The binding site on the tight junction protein ZO-1 mixes hydrophobic side chains with acidic ones, along a helix and its neighboring loops and strand. A binder has to cover the nonpolar surface without burying carboxylates that lack a partner. Here the binder is a nanobody, and each step applies mutations to the baseline, the best design so far. All structures and effects come from computation, and none from experiment.

Target sequence: GSHMRPSMKLVKFRKGDSVGLRLAGGNDVGIFVAGVLEDSPAAKEGLEEGDQILRVNNVDFTNIIREEAVLFLLDLPKGEEVTILAQKKKAAGGGLWFSDWL

Starting nanobody: QVQLQESGGGLVQAGGSLRLSCAASGSISSMNLMGWYRQAPGKQREFVAISGIRRYKPAGSVKGRFTISRDNAKNTVYLQMNSLEPEDTAVYYCNVLNRSGKYWGQGTQVTVSA

Predicted structure:
């Protein structure tokens, strides 16, 4: 698998009042990072705009709908450890869908 | 692991109503998204509705006709289905999504006759 390929990142942080992320993409194209709040734990651990989110904790984000992805991140309890497996993409295409800041 | 028990399916005439229930038990976390999907014969499973603690999202195709609600003390989610149409005929699956993964019920048949 691509689990440990050079383009992949494993990012771990604790959720504050928010995860500090904005999402893009959708049900047929995958879930991507559209923004990372400056100086957030996610940013400090290396999550970047354009990364594809492959997994959050034990949830497969390559096989999740956008409604689930948004509510999952919003409803994670404050203090919960968040582990994100992400993949840097060479060319980030523009998605038609964007979330609010989560 | 999370176990899901669905109930409330059956046969109903077009224009009628049904209420589905799904109770979750087992290794319940402090955060559980609970929802419903359906699969009609010859079609792929499709999203119907999902509920978090404070927010919910219905699919566009059922907006205004179906209402999702939950009783967090009982770890139970409900789907109130009004103004049913034959096109709503499907197996309806309960779903739980939490930090440990995604869990599915066995499904309950809903059949809407003309």
């Amino acid at each position: 698998g691509s689990h440990m390929r050079p383009s992949m990142k494993l990012v771990k942080f604790r959720k504050g009042d928010s995860v500090g992320l904005r999402l893009a993409g959708g049900n047929d194209v995958g879930i991507f990072v559209a923004g990372v709040l400056e100086d957030s734990p996610a940013a400090k651990e290396g999550l970047e705009e354009g990364d594809q989110i492959l997994r959050v904790n034990n949830v497969d984000f390559t096989n999740i709908i956008r409604e689930e992805a948004v509510l999952f991140l919003l409803d994670l309890p404050k203090g919960e450890e968040v582990t994100i497996l992400a993949q840097k993409k060479k060319a980030a295409g523009g998605g038609l869908w964007f979330s609010d800041w989560l | 692991q999370v176990q899901l028990q669905e109930s409330g399916g059956g046969l109903v005439q077009a224009g009628g109503s049904l209420r589905l229930s799904c109770a979750a038990s087992g290794s319940i976390s402090s955060m559980n998204l609970m929802g419903w999907y359906r699969q009609a014969p010859g079609k792929q499973r499709e999203f119907v509705a999902i509920s978090g603690i404070r927010r919910y999202k219905p699919a566009g195709s059922v907006k205004g006709r179906f209402t999702i609600s939950r009783d967090n003390a009982k770890n139970t989610v409900y789907l109130q289905m009004n103004s049913l149409e034959p096109e709503d005929t499907a197996v309806y699956y309960c779903n739980v999504l939490n930090r440990s993964g995604k869990y599915w019920g066995q499904g309950t048949q809903v059949t809407v006759s003309a």

Numbering is sequential along each chain and follows no antibody scheme. Mutations always refer to the nanobody. At the start, framework residues Tyr37 and Phe47 join the three binding loops (CDRs) in contacting the target helix, while CDR3 also reaches target Asn58 and Glu80.

## Step 1

Leu33Phe + Ile53Glu is predicted to destabilize the complex greatly. In the baseline, Leu33 of CDR1 rests on target Leu71, Phe72 and Asp75, and the backbone of Ile53 in CDR2 hydrogen bonds to Asp75. The variant cannot be placed reliably. A ring may crowd the helix, and glutamate may repel Asp75.

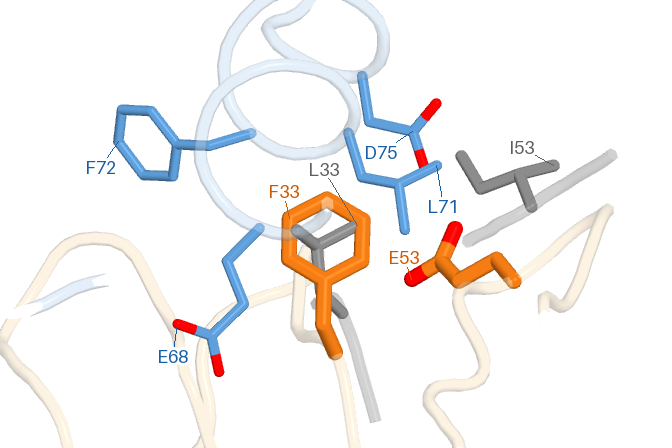
Leu33Phe + Ile53Glu beside target Leu71, Phe72 and Asp75, with old side chains gray, new ones orange and target residues blue. Each close-up shows one of several predicted models, with close polar atoms joined by dashes; the text counts only contacts that most of the models share.

## Step 2

Asn98Phe + Gly101Arg is computed to be highly unfavorable. Both CDR3 positions originally graze the target, Asn98 at Val59 and Phe72, and Gly101 at Asn58 and Val59. The new binding mode is uncertain, so contacts offer no explanation, although the added bulk could reshape the loop.

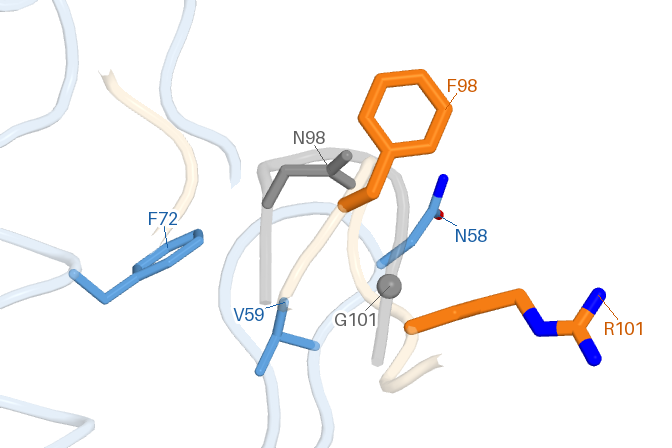
Asn98Phe + Gly101Arg overlaid on the baseline pose, near target Asn58, Val59 and Phe72.

## Step 3

Gly52Leu + Gly101Arg ranks far worse. Gly52 of CDR2 lies lightly against target Leu71 and Asp75, where leucine may not fit. No dependable pose emerges. Gly101Arg is shared with step 2, which makes it suspect, but it is not tested alone.

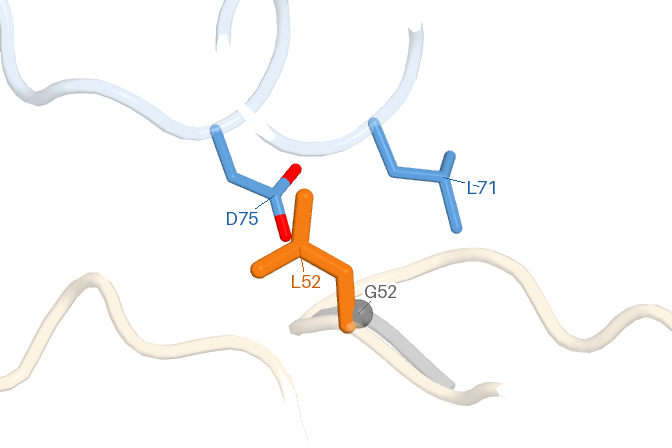
Gly52Leu overlaid on the baseline pose, near target Leu71 and Asp75.

## Step 4

Arg55Tyr + Tyr56Pro is predicted to stabilize the complex, and becomes the baseline. Arg55 in CDR2 packs only against target Leu71, whereas tyrosine covers Leu71 and Leu74 and hydrogen bonds to Asp75 through its backbone. The neighboring binder residue Arg54 gains packing and hydrogen bonds with Asp75. Position 56 has no persistent contact before or after. The ring plausibly suits the leucines and proline may stiffen the loop, but their contributions cannot be separated.

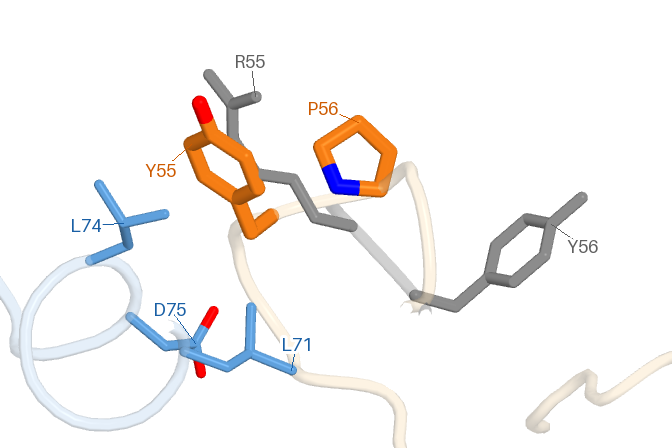
Arg55Tyr + Tyr56Pro near target Leu71, Leu74 and Asp75, with the old binder overlaid on the new pose.

## Step 5

For Ser30Tyr + Gly101Asp, the predicted effect is negative. Ser30 of CDR1 brushes target Pro77 and Glu80, and tyrosine brushes only Glu80. Asp101 loses glycine's light contact with target Asn58 and Val59. Elsewhere, binder Met31 stops packing on Asp75, Arg54 loses its bond to the Asp75 backbone, and Leu97 leaves Phe72. These scattered losses suggest a shift in how the nanobody sits.

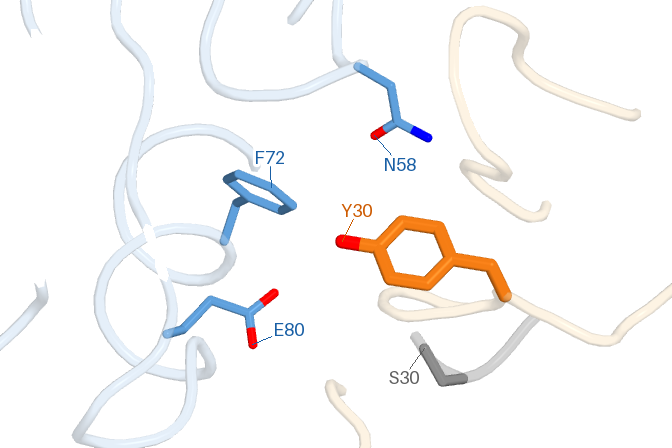
Ser30Tyr with target Asn58, Phe72 and Glu80, with the old binder overlaid on the new pose.

## Step 6

Leu33Met + Tyr55Leu is predicted to be severely damaging. Both replaced residues lie on the target helix, Leu33 at Leu71, Phe72 and Asp75, and Tyr55 at Leu71 and Leu74. The variant's placement is unresolved. Since both new side chains are nonpolar, hydrophobicity alone appears insufficient.

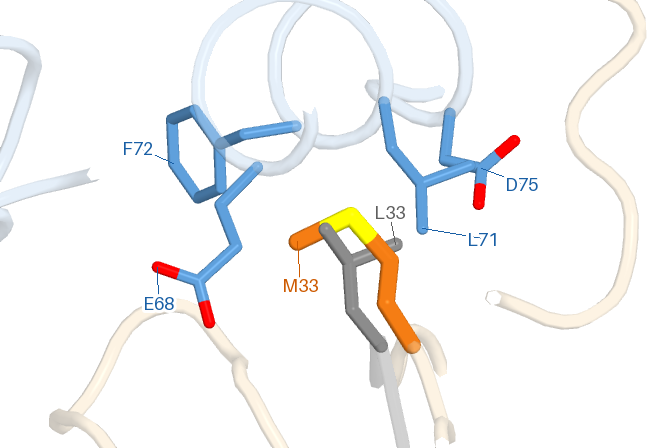
Leu33Met beside target Glu68, Leu71, Phe72 and Asp75.

## Step 7

Leu33Ile + Arg54Glu is computed to be very unfavorable. In the baseline, Arg54 packs on target Asp75 and Pro77 and forms hydrogen bonds and a salt bridge with Asp75. The variant finds no convincing pose. Charge reversal would turn that attraction into repulsion, although isoleucine's branching next to the helix may also contribute.

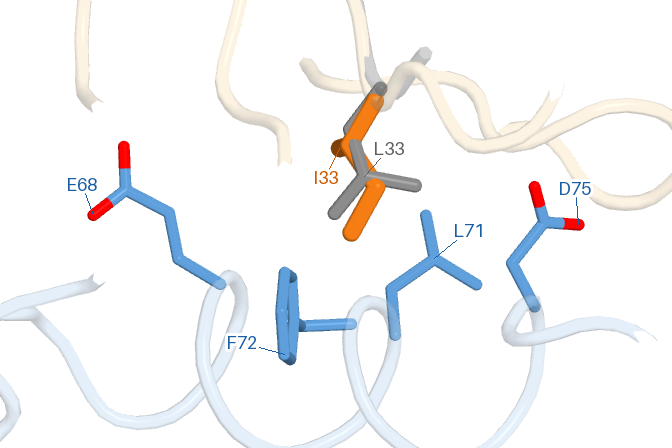
Leu33Ile overlaid on the baseline pose, near target Leu71, Phe72 and Asp75.

## Step 8

Asn32Tyr + Lys102Arg is predicted to be advantageous, and both mutations are carried forward. Asn32 in CDR1 has no lasting contact, and tyrosine just reaches target Asp75. In CDR3, Arg102 retains the salt bridge that lysine makes with target Glu68. Guanidinium may pair better with the carboxylate, but such small contact changes do not explain the gain.

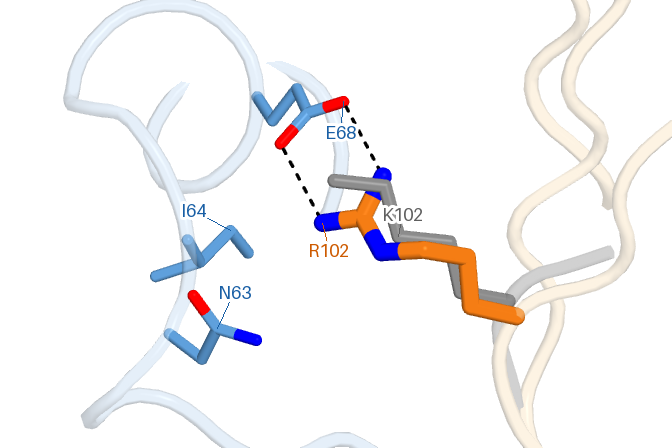
Lys102Arg near target Asn63, Ile64 and Glu68.

## Step 9

Leu33Phe + Ser51Gly ranks much worse. Phe33 keeps only target Leu71, giving up Phe72 and Asp75, while position 51 in CDR2 remains without steady contact. Binder Arg99 gains packing on target Pro77, but Arg54 loses it, and the backbones of Ile53 and Arg54 release Asp75. Either a bulky ring or a more flexible loop could unseat CDR2.

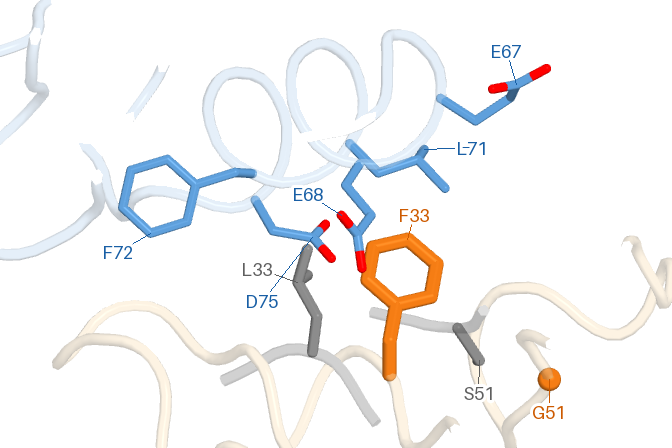
Leu33Phe + Ser51Gly with target Glu68, Leu71, Phe72 and Asp75.

## Step 10

The predicted effect of Met31Tyr + Leu97Gly is strongly negative. Met31 of CDR1 by now only skims target Asp75, whereas Leu97 of CDR3 packs on target Val59 and Glu68. The modelled arrangement is unreliable. Removing the leucine probably leaves a gap, though Tyr31 may share the cost.

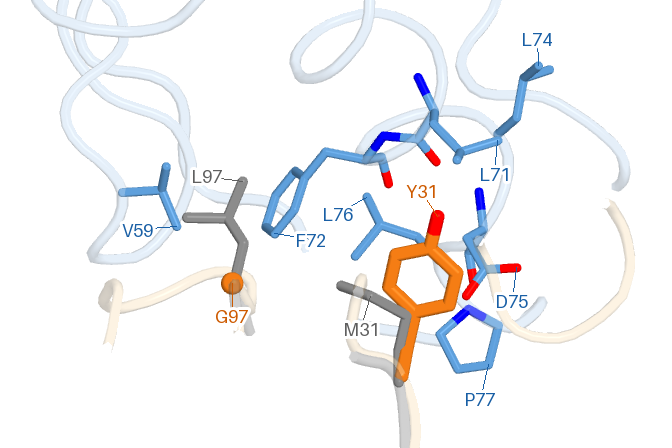
Met31Tyr + Leu97Gly overlaid on the baseline pose, near target Val59, Phe72, Asp75 and Pro77.

## Step 11

Tyr55Gly + Gly101Ser is predicted to destabilize the complex substantially. Gly55 loses tyrosine's packing on target Leu74 and Asp75 and its backbone bond to Asp75. Ser101 merely grazes target Val59. Binder Ile53 picks up packing on Asp75, while Arg54 trades its packing on Asp75 and Pro77 for Leu74 and loses its own backbone bond. The ring may therefore help hold CDR2 in place.

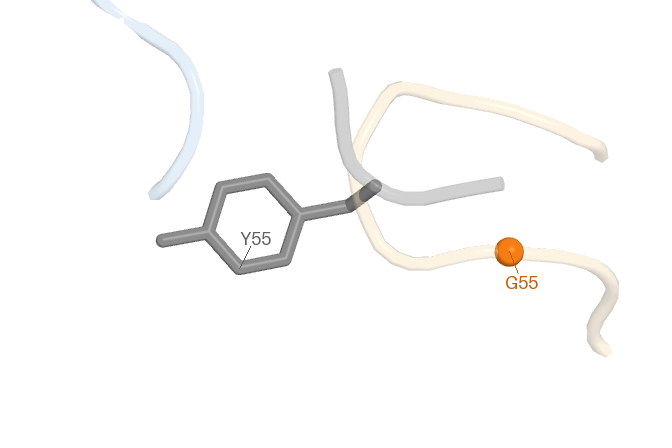
Tyr55Gly with the old binder overlaid on the new pose and no target residue close enough to be drawn.

## Step 12

Ser51Phe + Ile53Asn is computed to be unfavorable. Phe51, like serine, finds no stable partner. Asn53 keeps the backbone bond to target Asp75 and adds packing there, but binder Arg54 loses its backbone bond to Asp75 and its packing on Asp75 and Pro77. The local gain seems to be outweighed by the disturbance next door.

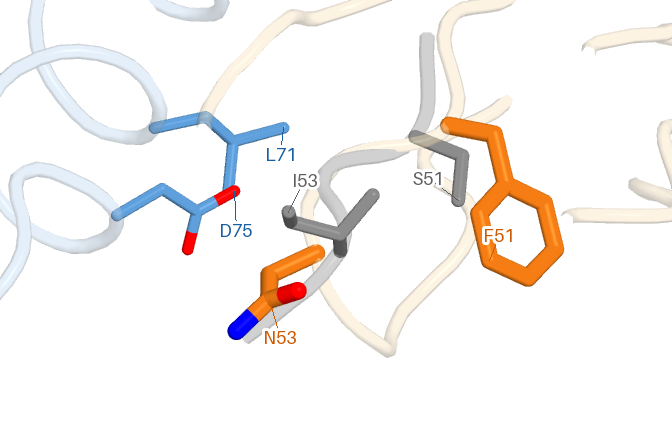
Ser51Phe + Ile53Asn near target Leu71 and Asp75.

## Step 13

Gly52Ser + Ile53Leu is predicted to be tolerated, with essentially no change, and the baseline stands. Ser52 adds a faint contact with target Leu71 to that with Asp75. The backbone bonds from positions 53 and 55 to Asp75 disappear. Binder Arg54 leaves target Pro77, bonds to the Leu76 backbone and approaches the like-charged Lys15. Gains and losses apparently balance.

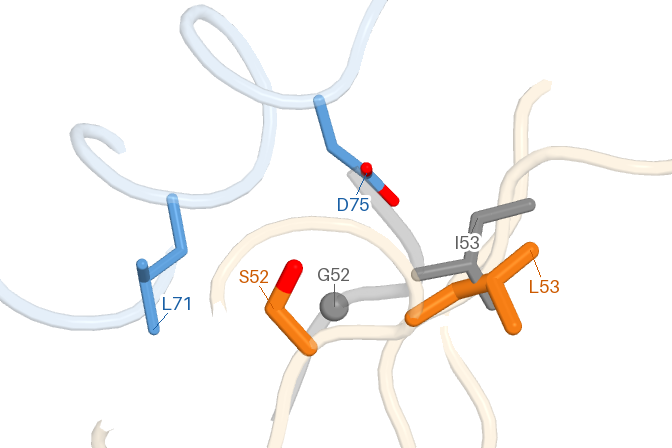
Gly52Ser + Ile53Leu near target Leu71 and Asp75.

## Step 14

Tyr55Ile + Leu97Lys ranks far worse. It removes the ring lying on target Leu74 and Asp75 and puts a charge where leucine packs on target Val59 and Glu68. No trustworthy pose results. Despite the nearby acid, this partly nonpolar spot may not suit lysine, but either mutation could be responsible.

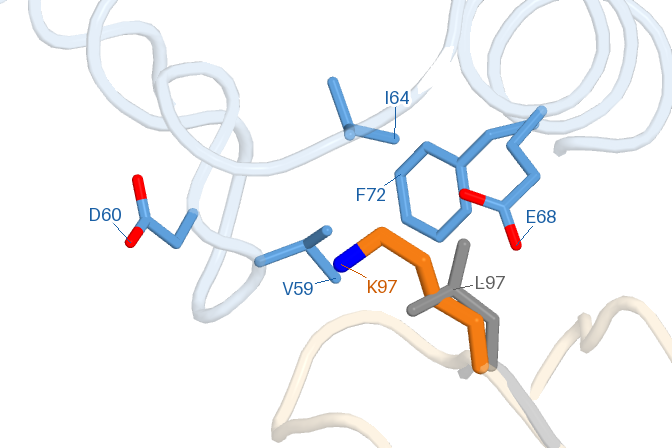
Leu97Lys overlaid on the baseline pose, near target Val59, Ile64, Glu68 and Phe72.

## Step 15

For Leu33Ala + Asn98Lys, the predicted effect is positive, and the variant becomes the baseline. Alanine gives up packing on target Leu71, Phe72 and Asp75, retaining only a light touch on Leu71. Lys98 grazes target Val59 but no longer Phe72. The gains lie elsewhere: binder Tyr32 hydrogen bonds to Asn57, Phe47 packs on Glu68, and Arg99 forms a salt bridge with Glu81. A small residue at 33 may let its neighbors settle against the target, consistent with the poor showing of variants carrying Phe, Met or Ile there. Lysine's charge may also suit the acidic surface, and neither mutation is isolated.

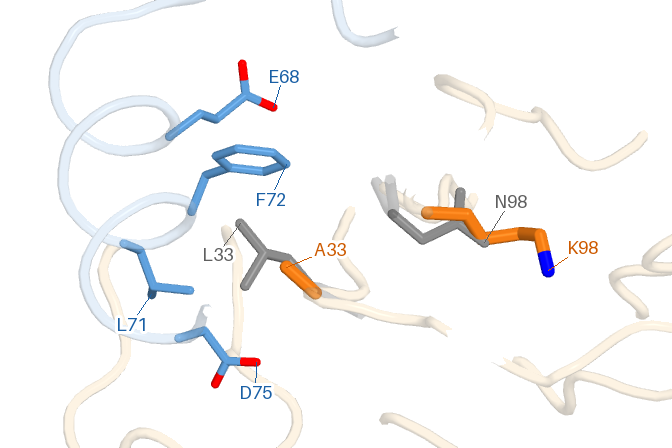
Leu33Ala + Asn98Lys with target Glu68, Leu71, Phe72 and Asp75.

## Step 16

Arg99Gly + Gly101Pro is predicted to be highly damaging. Arg99 of CDR3 packs on target Asn57, pairs backbones with Asn58 and forms salt bridges with Glu80 and Glu81. Glycine only brushes Asn58 and Val59, and Pro101 has no steady contact. Binder Tyr32 exchanges Asn57 and Glu80 for Val59, and Ala59 leaves target Glu67. Losing the charged anchor is a likely cause, and proline may also distort the loop.

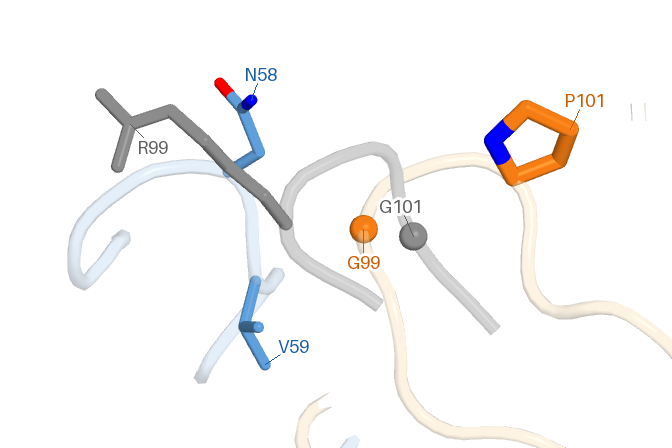
Arg99Gly + Gly101Pro near target Asn58 and Val59, with the old binder overlaid on the new pose.

## Step 17

Ile53Leu + Arg99Tyr is computed to be strongly unfavorable. Leu53 preserves the backbone bond to target Asp75. Tyr99 retains packing on target Asn57 and the backbone bond to Asn58, but loses the interactions with Glu80 and Glu81, while binder Tyr32 loses its bond to Asn57. Because Ile53Leu is part of the tolerated pair in step 13, the missing positive charge is the likelier cause.

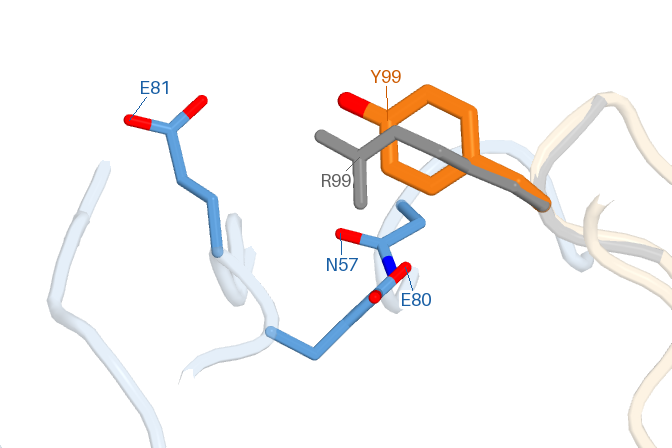
Arg99Tyr near target Asn57, Glu80 and Glu81.

## Final design and site preferences

The best design is that of step 15, carrying Asn32Tyr + Leu33Ala + Arg55Tyr + Tyr56Pro + Asn98Lys + Lys102Arg. It ranks far better than the start, and its interface is predicted with confidence.

Final nanobody: QVQLQESGGGLVQAGGSLRLSCAASGSISSMYAMGWYRQAPGKQREFVAISGIRYPKPAGSVKGRFTISRDNAKNTVYLQMNSLEPEDTAVYYCNVLKRSGRYWGQGTQVTVSA

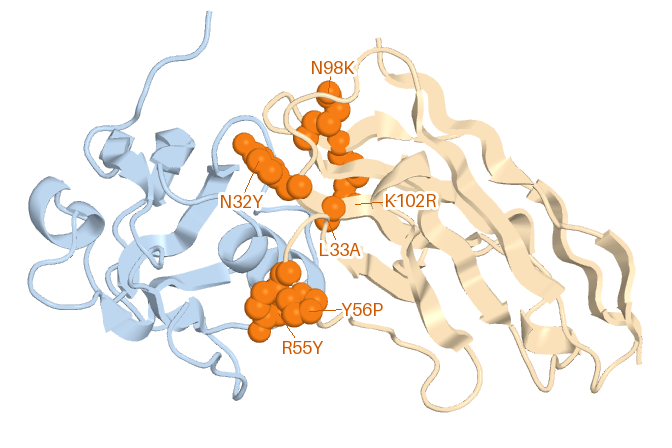
The final complex, with the target pale blue, the binder pale orange and side chains that differ from the start as orange spheres.

The predictions favor positive side chains facing the target's acids: Arg54 at Asp75, Arg99 at Glu80 and Glu81, and Arg102 at Glu68. They also favor a CDR2 whose backbone at positions 53 to 55 can bond to Asp75.

Aromatic and aliphatic residues complete the modelled interface. Binder Tyr55 covers Leu74, Tyr32 packs on Phe72, Leu76 and Pro77 while bonding to Asn57 and Glu80, and Leu97 rests on Phe72. From the framework, Tyr37 bonds to Glu68 and Phe47 lies on Ile65, Glu67 and Glu68.

Because every mutation is tested in a pair, single-position rules remain inferences. The predictions favor alanine at 33, a small residue at 52 and glycine at 101. They argue against a bulky ring at 33, an acid at 53 or 54, loss of the ring at 55, glycine or lysine at 97, and loss of the positive charge at 99.